The target is FeoA: MSTVTVEQLLPGTSGIISSIQGEPAIRRRLMEMGVLPGSEITLMKWAPLGDPAECNIRGYKLSLRRAEAALITVEPKKGK

The starting binder is a nanobody, numbered sequentially along its chain: QVQLVESGGGLVQAGDSLRLACAASGITSNIFVMGWFRQAPGKEREYIARIFVADGATYYADSVKGRYTISRDNAKNTAYLQMNSLKPEDTANYYCAADTYSGFGGAGRSSTYWGQGTQVTVSS

The two are predicted to dock like this:
């Protein structure tokens, strides 16, 4: 109820990762890049053609395709 | 690392058609999407259309839907914009854009490249 995907975040907003969906290989690659339950992720902006998104996770920049961002469930951080 | 060159602009009459081309050169293997924007004098740049390289999926802005068709020749790394039933309000500088994405083998990196634009002028 209070969770959304990274794809659904408003640009400039953050969430705390609760789960990662998708095929095991995709999940493993995301986790290797630091996309882990309990970590904060920020959706910074979308590229001009609408894909990918520039995200910040643990202080590092990571570009996620729209389909990848949709696999990451977060609890949004309001006001922060 | 990627250069985009637009062509096909010009002066036409209302109701005419034009076909724009955007040729990509350089290190093109990571291009996953190409698209078109336009900018009329005194207006903000408008996103018009895009096409994904892998599956050919397209998107069109409502202002051009049904009149414009985007396509791509993968062998030539070239995107095309077919513009039909042109109206004076379609007058603008048309810009090609491409995005690259390296995937996680390349640490999730992306870049946006722009052409220098081609002018389309539609007179009544």
């Amino acid at each position: 109820m209070s969770t959304v995907t990274v794809e659904q975040l408003l640009p400039g907003t953050s969430g705390i990762i609760s789960s990662i969906q998708g095929e095991p290989a995709i999940r493993r690659r995301l986790m290797e890049m630091g996309v882990l339950p309990g970590s904060e992720i920020t959706l910074m902006k979308w590229a001009p053609l609408g894909d990918p998104a520039e995200c910040n996770i643990r202080g590092y920049k990571l570009s996620l395709r729209r389909a990848e961002a949709a696999l990451i469930t977060v609890e949004p951080k309001k006001g922060k | 690392q990627v250069q985009l060159v637009e062509s096909g602009g010009g002066l036409v009459q209302a109701g005419d058609s034009l076909r724009l081309a955007c040729a990509a050169s350089g290190i093109t293997s990571n291009i996953f999407v190409m698209g078109w924007f336009r900018q009329a004098p005194g207006k903000e740049r408008e996103y018009i259309a895009r096409i994904f390289v892998a599956d050919g999926a397209t998107y069109y802005a409502d202002s051009v839907k049904g009149r414009y068709t985007i396509s791509r020749d993968n062998a030539k790394n070239t995107a095309y914009l077919q513009m039909n039933s042109l109206k004076p309000e379609d007058t603008a500088n048309y810009y090609c854009a491409a995005d690259t994405y390296s995937g996680f083998g390349g640490a999730g990196r992306s870049s946006t490249y722009w052409g220098q634009g081609t002018q389309v002028t539609v007179s009544s």

Every structure and every effect on binding described here is a computed prediction, not a measurement.

Round 1 makes the change G108A in the binder's CDR3, where the glycine backbone hydrogen-bonds to S63 on a strand of the target. This is expected to hurt badly. The model cannot place the variant reliably, which leaves the cause uncertain, though this version of the loop may not accommodate a methyl group. The starting design remains the current lead.

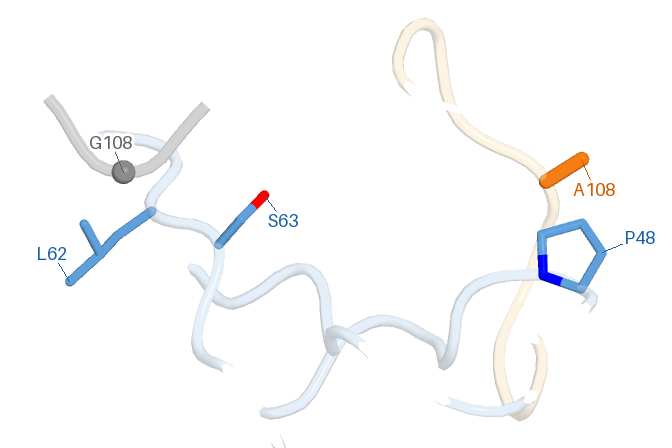
G108A overlaid on the earlier pose near target P48, L62 and S63, with the old side chain gray, the new one orange and target residues blue. In every panel, a dashed line is a polar contact in that particular model; the description keeps to bonds found in a majority of the models.

Round 2 combines F32E and A107I. In CDR1, F32 rests against the target's D51, P52 and R65, while A107 in CDR3 grazes its M33 and L62. The pair underperforms in silico and is dropped. No dependable binding mode emerges, so neither change can be singled out.

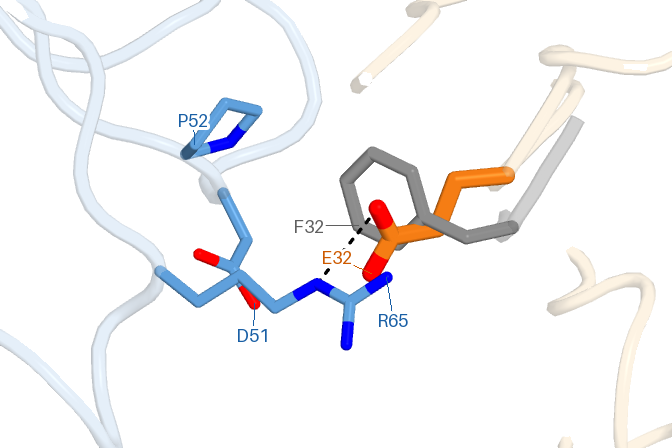
F32E with target D51, P52 and R65.

Round 3 brings M34Y, D99Y, Y101S and F104Y. The binder's M34 brushes target L49, and D99 brushes the loop around it. Y101 hydrogen-bonds to the target's S63 backbone and E68, and F104 lies against a patch including L30, M33, L62 and L64. The variant is expected to be a much weaker binder. Its placement is unresolved, but serine probably cannot span the distance that Y101 covers.

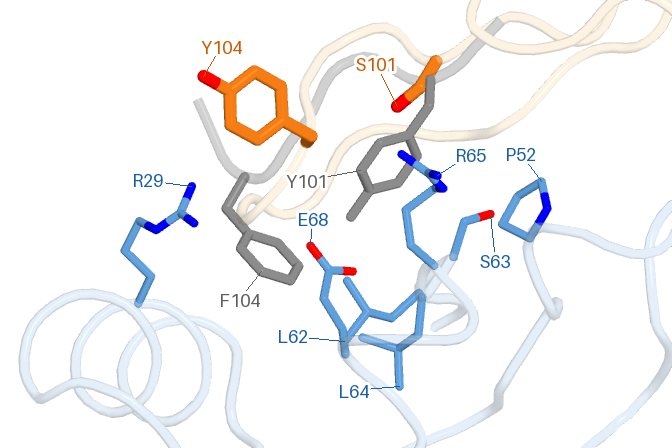
F104Y and Y101S overlaid on the earlier pose, with target R29, P52, L62 to R65 and E68.

Round 4 tries V33Y, A97R, D99L and Y101E. The binder's V33 and A97 both touch target L49, with D99 nearby, and Y101 bonds to target E68. Predicted binding weakens sharply, and no trustworthy complex results. Larger residues may crowd L49, and a glutamate could repel E68.

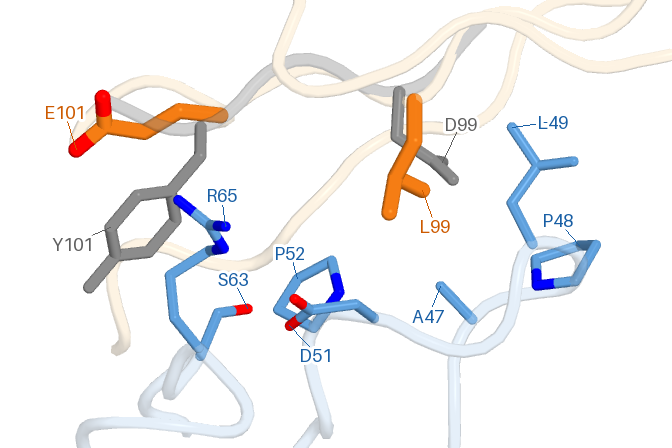
Y101E and D99L overlaid on the earlier pose, with target A47, P48, L49, D51, P52, S63 and R65.

Round 5 pairs F32L with S110L. F32 covers the target's D51, P52 and R65, and S110 in CDR3 touches its P52 and hydrogen-bonds to its S63. By the model, this variant is far less likely to bind. It has no reliable pose, although leucine clearly lacks the hydroxyl that serine offers.

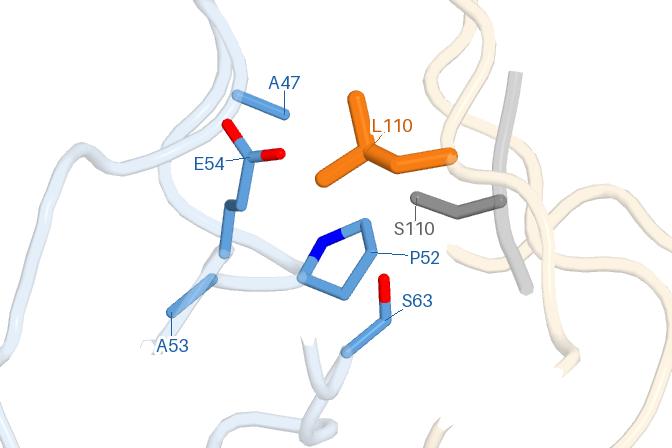
S110L with target A47, P52, A53, E54 and S63.

In round 6, Y101R replaces the tyrosine lying along target S63, R65 and E68, and A107G removes a methyl near target M33 and L62. Together they are expected to hurt severely. The geometry is uncertain. Arginine could in principle pair with E68, but it would also bring positive charge close to R65.

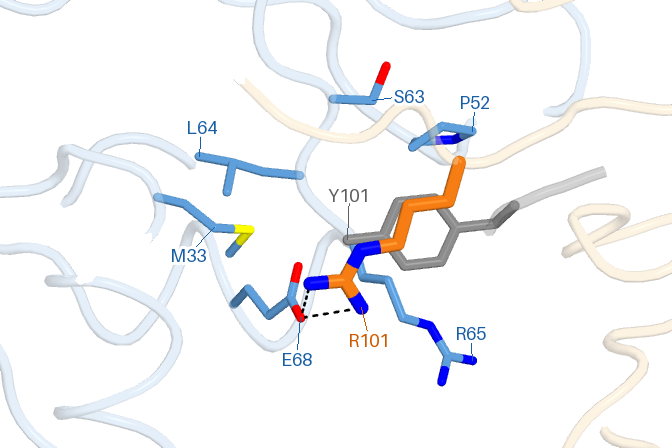
Y101R with target M33, P52, S63, L64, R65 and E68.

Round 7 tests G108D, at the backbone link to target S63, with T112I, at a CDR3 residue touching target P48. The design falls far behind the current lead in silico and cannot be positioned with confidence. A charge beside the target's nonpolar L62 is one possible cause.

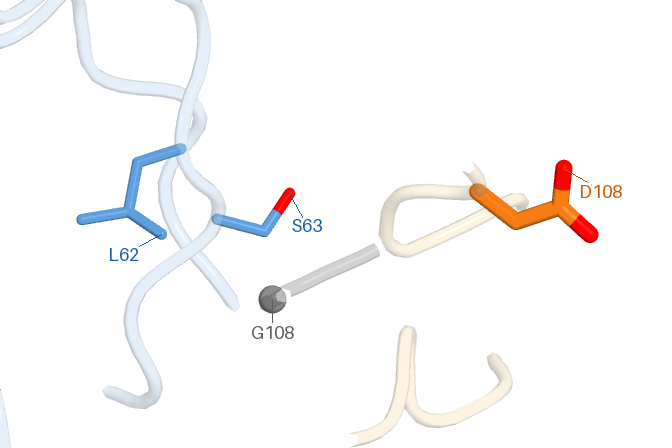
G108D overlaid on the earlier pose, with target L62 and S63.

Round 8 makes D99W alone, at a CDR3 aspartate that only skims the target's A47, P48, L49 and D51. The change is predicted to weaken binding greatly. With no credible complex to inspect, crowding by the large ring is only a guess.

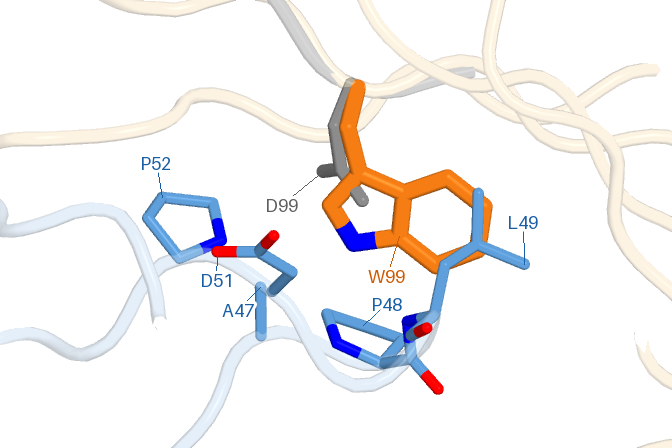
D99W overlaid on the earlier pose, with target A47, P48, L49, D51 and P52.

Round 9 gives the same lightly touching residue a small side chain, D99S. This too is expected to be a much weaker binder, again without a settled pose. Bulk therefore cannot be the whole explanation, and position 99 may help shape CDR3.

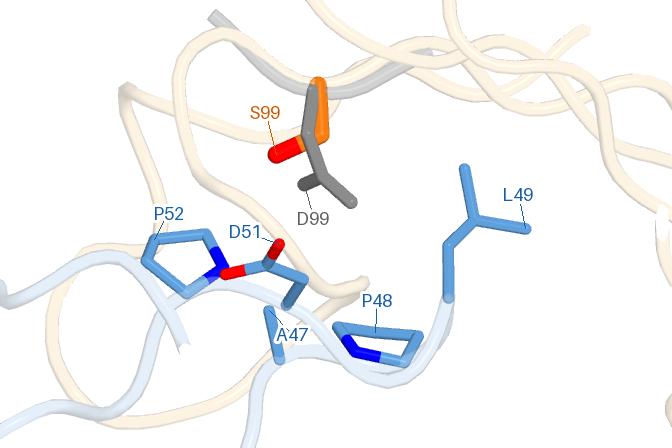
D99S overlaid on the earlier pose, with target A47, P48, L49, D51 and P52.

Round 10 makes V33I in CDR1, lengthening a side chain that sits against target L49. It outperforms by a wide margin in silico and becomes the current lead. I33 still touches L49, while the binder's R50 loses its hydrogen bond to that residue's backbone and F104 loses contact with target L62. The contacts do not explain the gain, though the extra carbon plausibly fits the leucine more snugly.

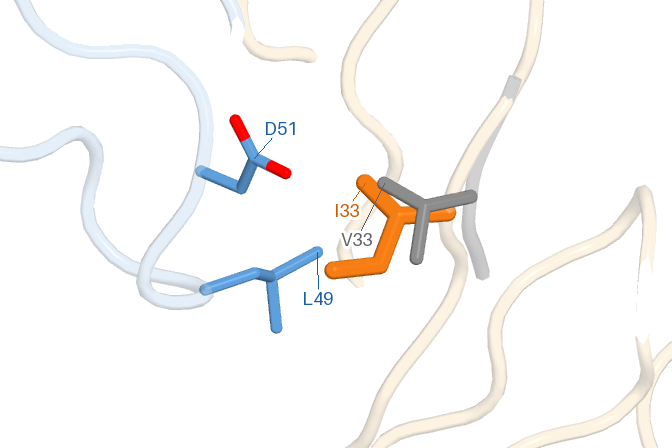
V33I with target L49 and D51.

Round 11 adds F52Y, D99T, G103L and A107I. F52 in CDR2 leans on target D51, D99 skims the same loop, G103 has no steady partner, and A107 just reaches target M33 and L62. The set is predicted to strengthen binding, and all four changes are carried forward.

Y52 now hydrogen-bonds to D51, L103 meets target R29, and I107 settles onto M33 and L62, while T99 remains marginal. Elsewhere, the binder's R50 regains its bond to L49 and I33 reaches D51, although a few contacts go, including F104 with R29. A hydroxyl for the aspartate and more hydrocarbon for the nonpolar patch both make sense, but the credit cannot be divided.

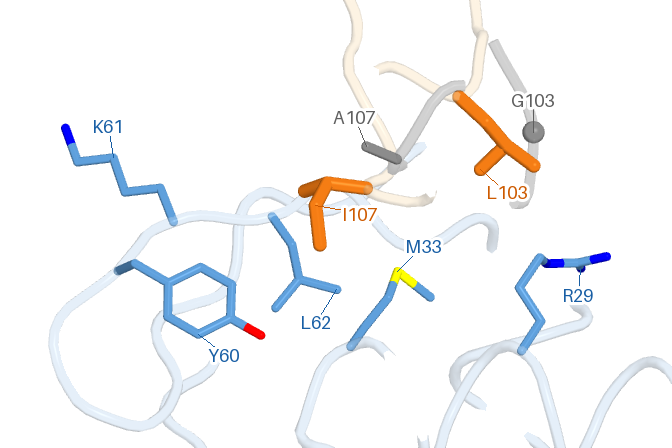
A107I and G103L with target R29, M33, Y60, K61 and L62.

Round 12 applies G35S, L103A, I107L and S110G. The binder's G35 lies just off target L49, L103 touches R29, I107 covers M33 and L62, and S110 meets P52 and S63. These changes are expected to hurt a great deal and are discarded. The model finds no convincing arrangement, and both lost packing and crowding at L49 are possible.

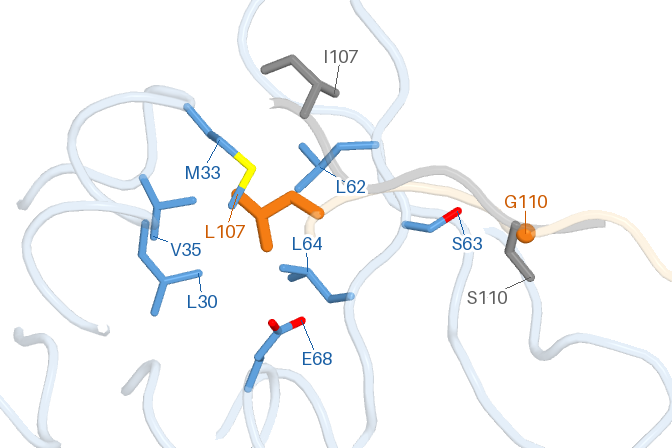
I107L and S110G overlaid on the earlier pose, with target L30, M33, V35, L62 to L64 and E68.

Round 13 makes F32D, removing the ring that lies on target D51, P52 and R65. Predicted binding is essentially unchanged, so the current lead keeps F32. The aspartate forms a salt bridge with R65, which seems to offset the lost packing and no more.

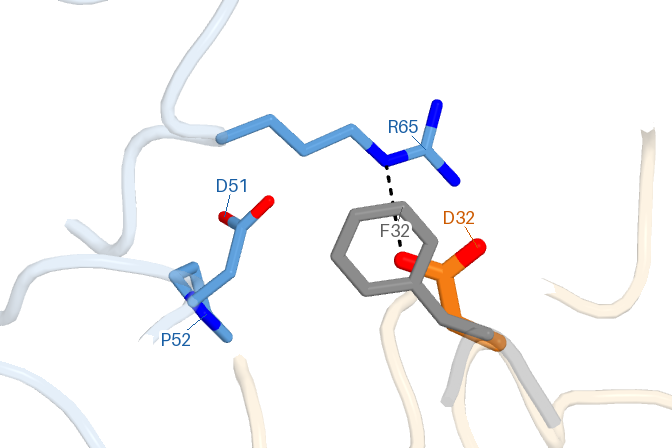
F32D with target D51, P52 and R65.

Round 14 tries T112H, where the threonine touches target P48. The variant performs about equally in silico and is not kept. Histidine reaches A47 as well as P48, and the binder's S110 gains a hydrogen bond to target S63. Added contacts evidently need not improve a prediction.

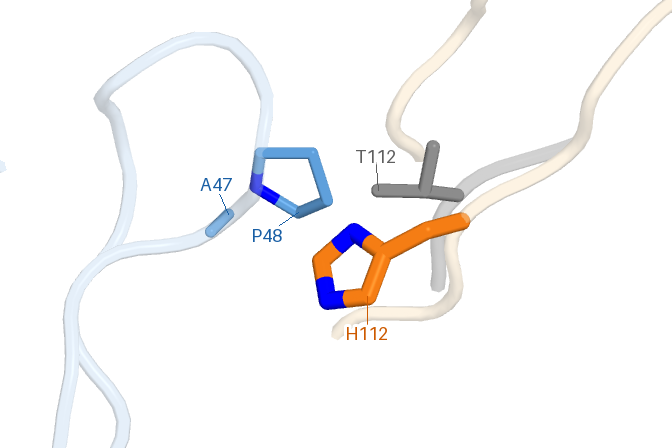
T112H with target A47 and P48.

Round 15 introduces G35R, at the CDR1 glycine in faint contact with target L49. The model makes this design far less likely to bind and gives it no reliable pose. A long, charged side chain probably intrudes on the space the leucine occupies.

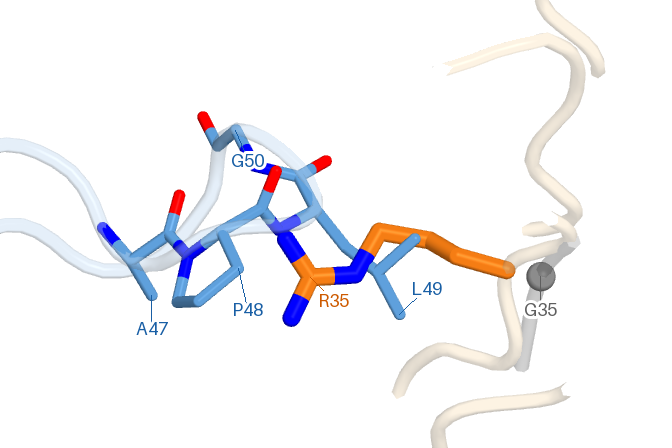
G35R overlaid on the earlier pose, with target A47 to G50.

Round 16 makes G35A, adding only a methyl at that glycine beside target L49. It also underperforms heavily in silico. A35 does touch L49, but the binder's Y47 and R50 lose their packing against it, and F37 loses target P48. Glycine apparently leaves room for the leucine to seat, which would also fit the serine and arginine results.

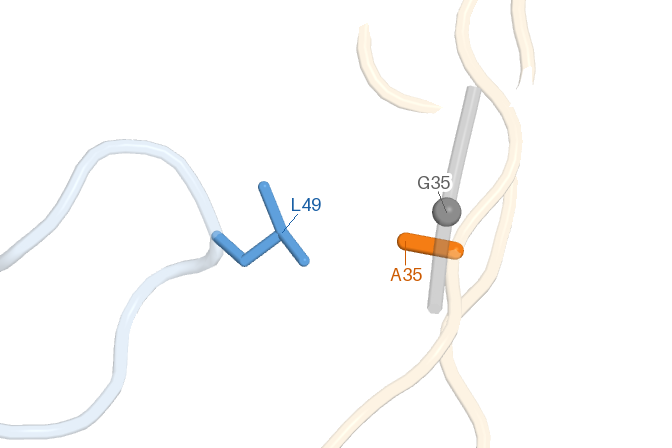
G35A with target L49.

Round 17 combines N30S, F32E, T100V and I107G. The binder's N30 and T100 have no steady partners, F32 lies on target D51, P52 and R65, and I107 covers M33 and L62. The result is expected to be a weaker binder and is set aside.

E32 forms a salt bridge with R65, S30 and V100 stay out of contact, and G107 only grazes L62. Hydrogen bonds from binder Y101 to target E68 and from binder R109 to the target's K61 backbone disappear. Since an acid at 32 made little difference in round 13, losing the isoleucine is a reasonable but unproven suspect.

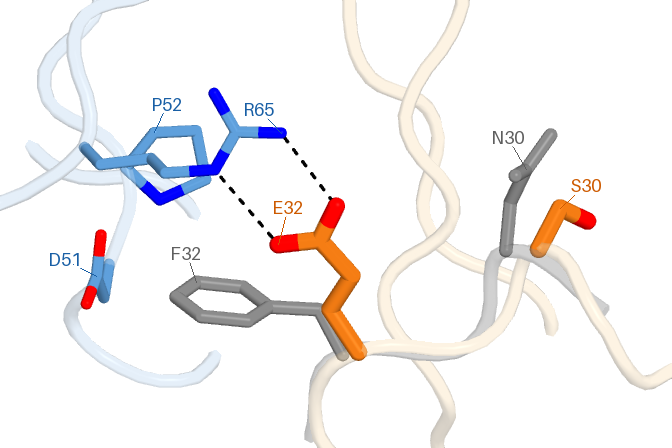
F32E and N30S with target D51, P52 and R65.

Round 18 pairs D55T, at a CDR2 residue with no lasting target contact, with G108A, at the glycine whose backbone bonds to target S63. The pair is expected to help and becomes the current lead. A108 keeps the backbone bond and adds packing against target M33, while T55 makes no steady contact.

G108A alone was predicted to be very harmful in round 1. The intervening changes, including the neighboring I107, may have repositioned the loop, or D55T may contribute indirectly. A change's effect can depend on the sequence around it.

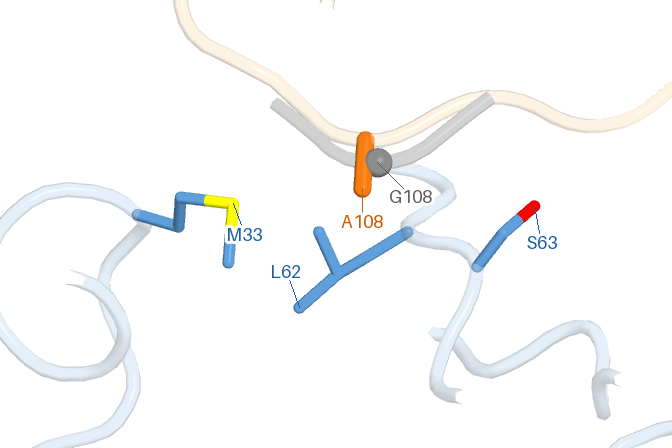
G108A with target M33, L62 and S63.

This design is the best overall. It carries V33I, F52Y, D55T, D99T, G103L, A107I and G108A, has a confidently modelled interface, and is expected to be a much stronger binder than the start.

Its sequence is: QVQLVESGGGLVQAGDSLRLACAASGITSNIFIMGWFRQAPGKEREYIARIYVATGATYYADSVKGRYTISRDNAKNTAYLQMNSLKPEDTANYYCAATTYSLFGGIARSSTYWGQGTQVTVSS

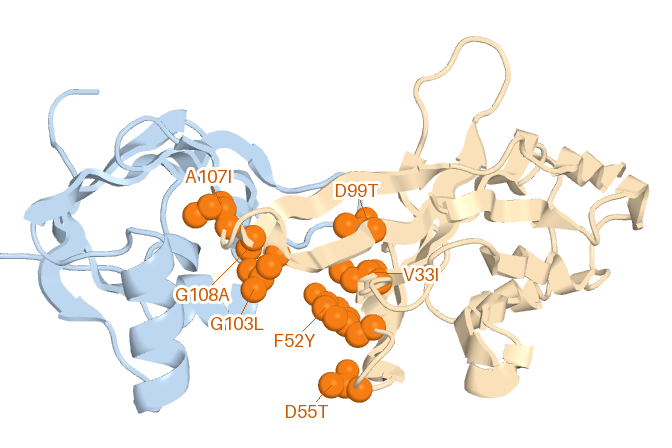
The final complex, with the target pale blue, the binder pale orange and side chains that differ from the start as orange spheres.

The predictions favor a binder that cradles FeoA's P48 and L49 in a close-fitting, mostly nonpolar pocket. Binder I33, F37, Y47 and A97 surround L49, R50 bonds to its backbone, T112 and W114 cover P48, and G35 leaves room. Isoleucine at 33 gives the clearest individual predicted gain. Nearby, target D51 suits a hydrogen-bonding tyrosine at 52, and R65 accepts either phenylalanine or aspartate at 32.

Along the target's strand, the model favors backbone hydrogen bonds to S63 from binder positions 108 and 110, with Y101 bridging S63 and E68. Target M33 and L62 suit aliphatic side chains, here I107 and, in this loop context, A108. The predictions argue against any side chain at 35 and against tryptophan or serine at 99. Less directly, because other changes came with them, they also discourage replacing Y101, stripping back I107 or placing a charge at 108.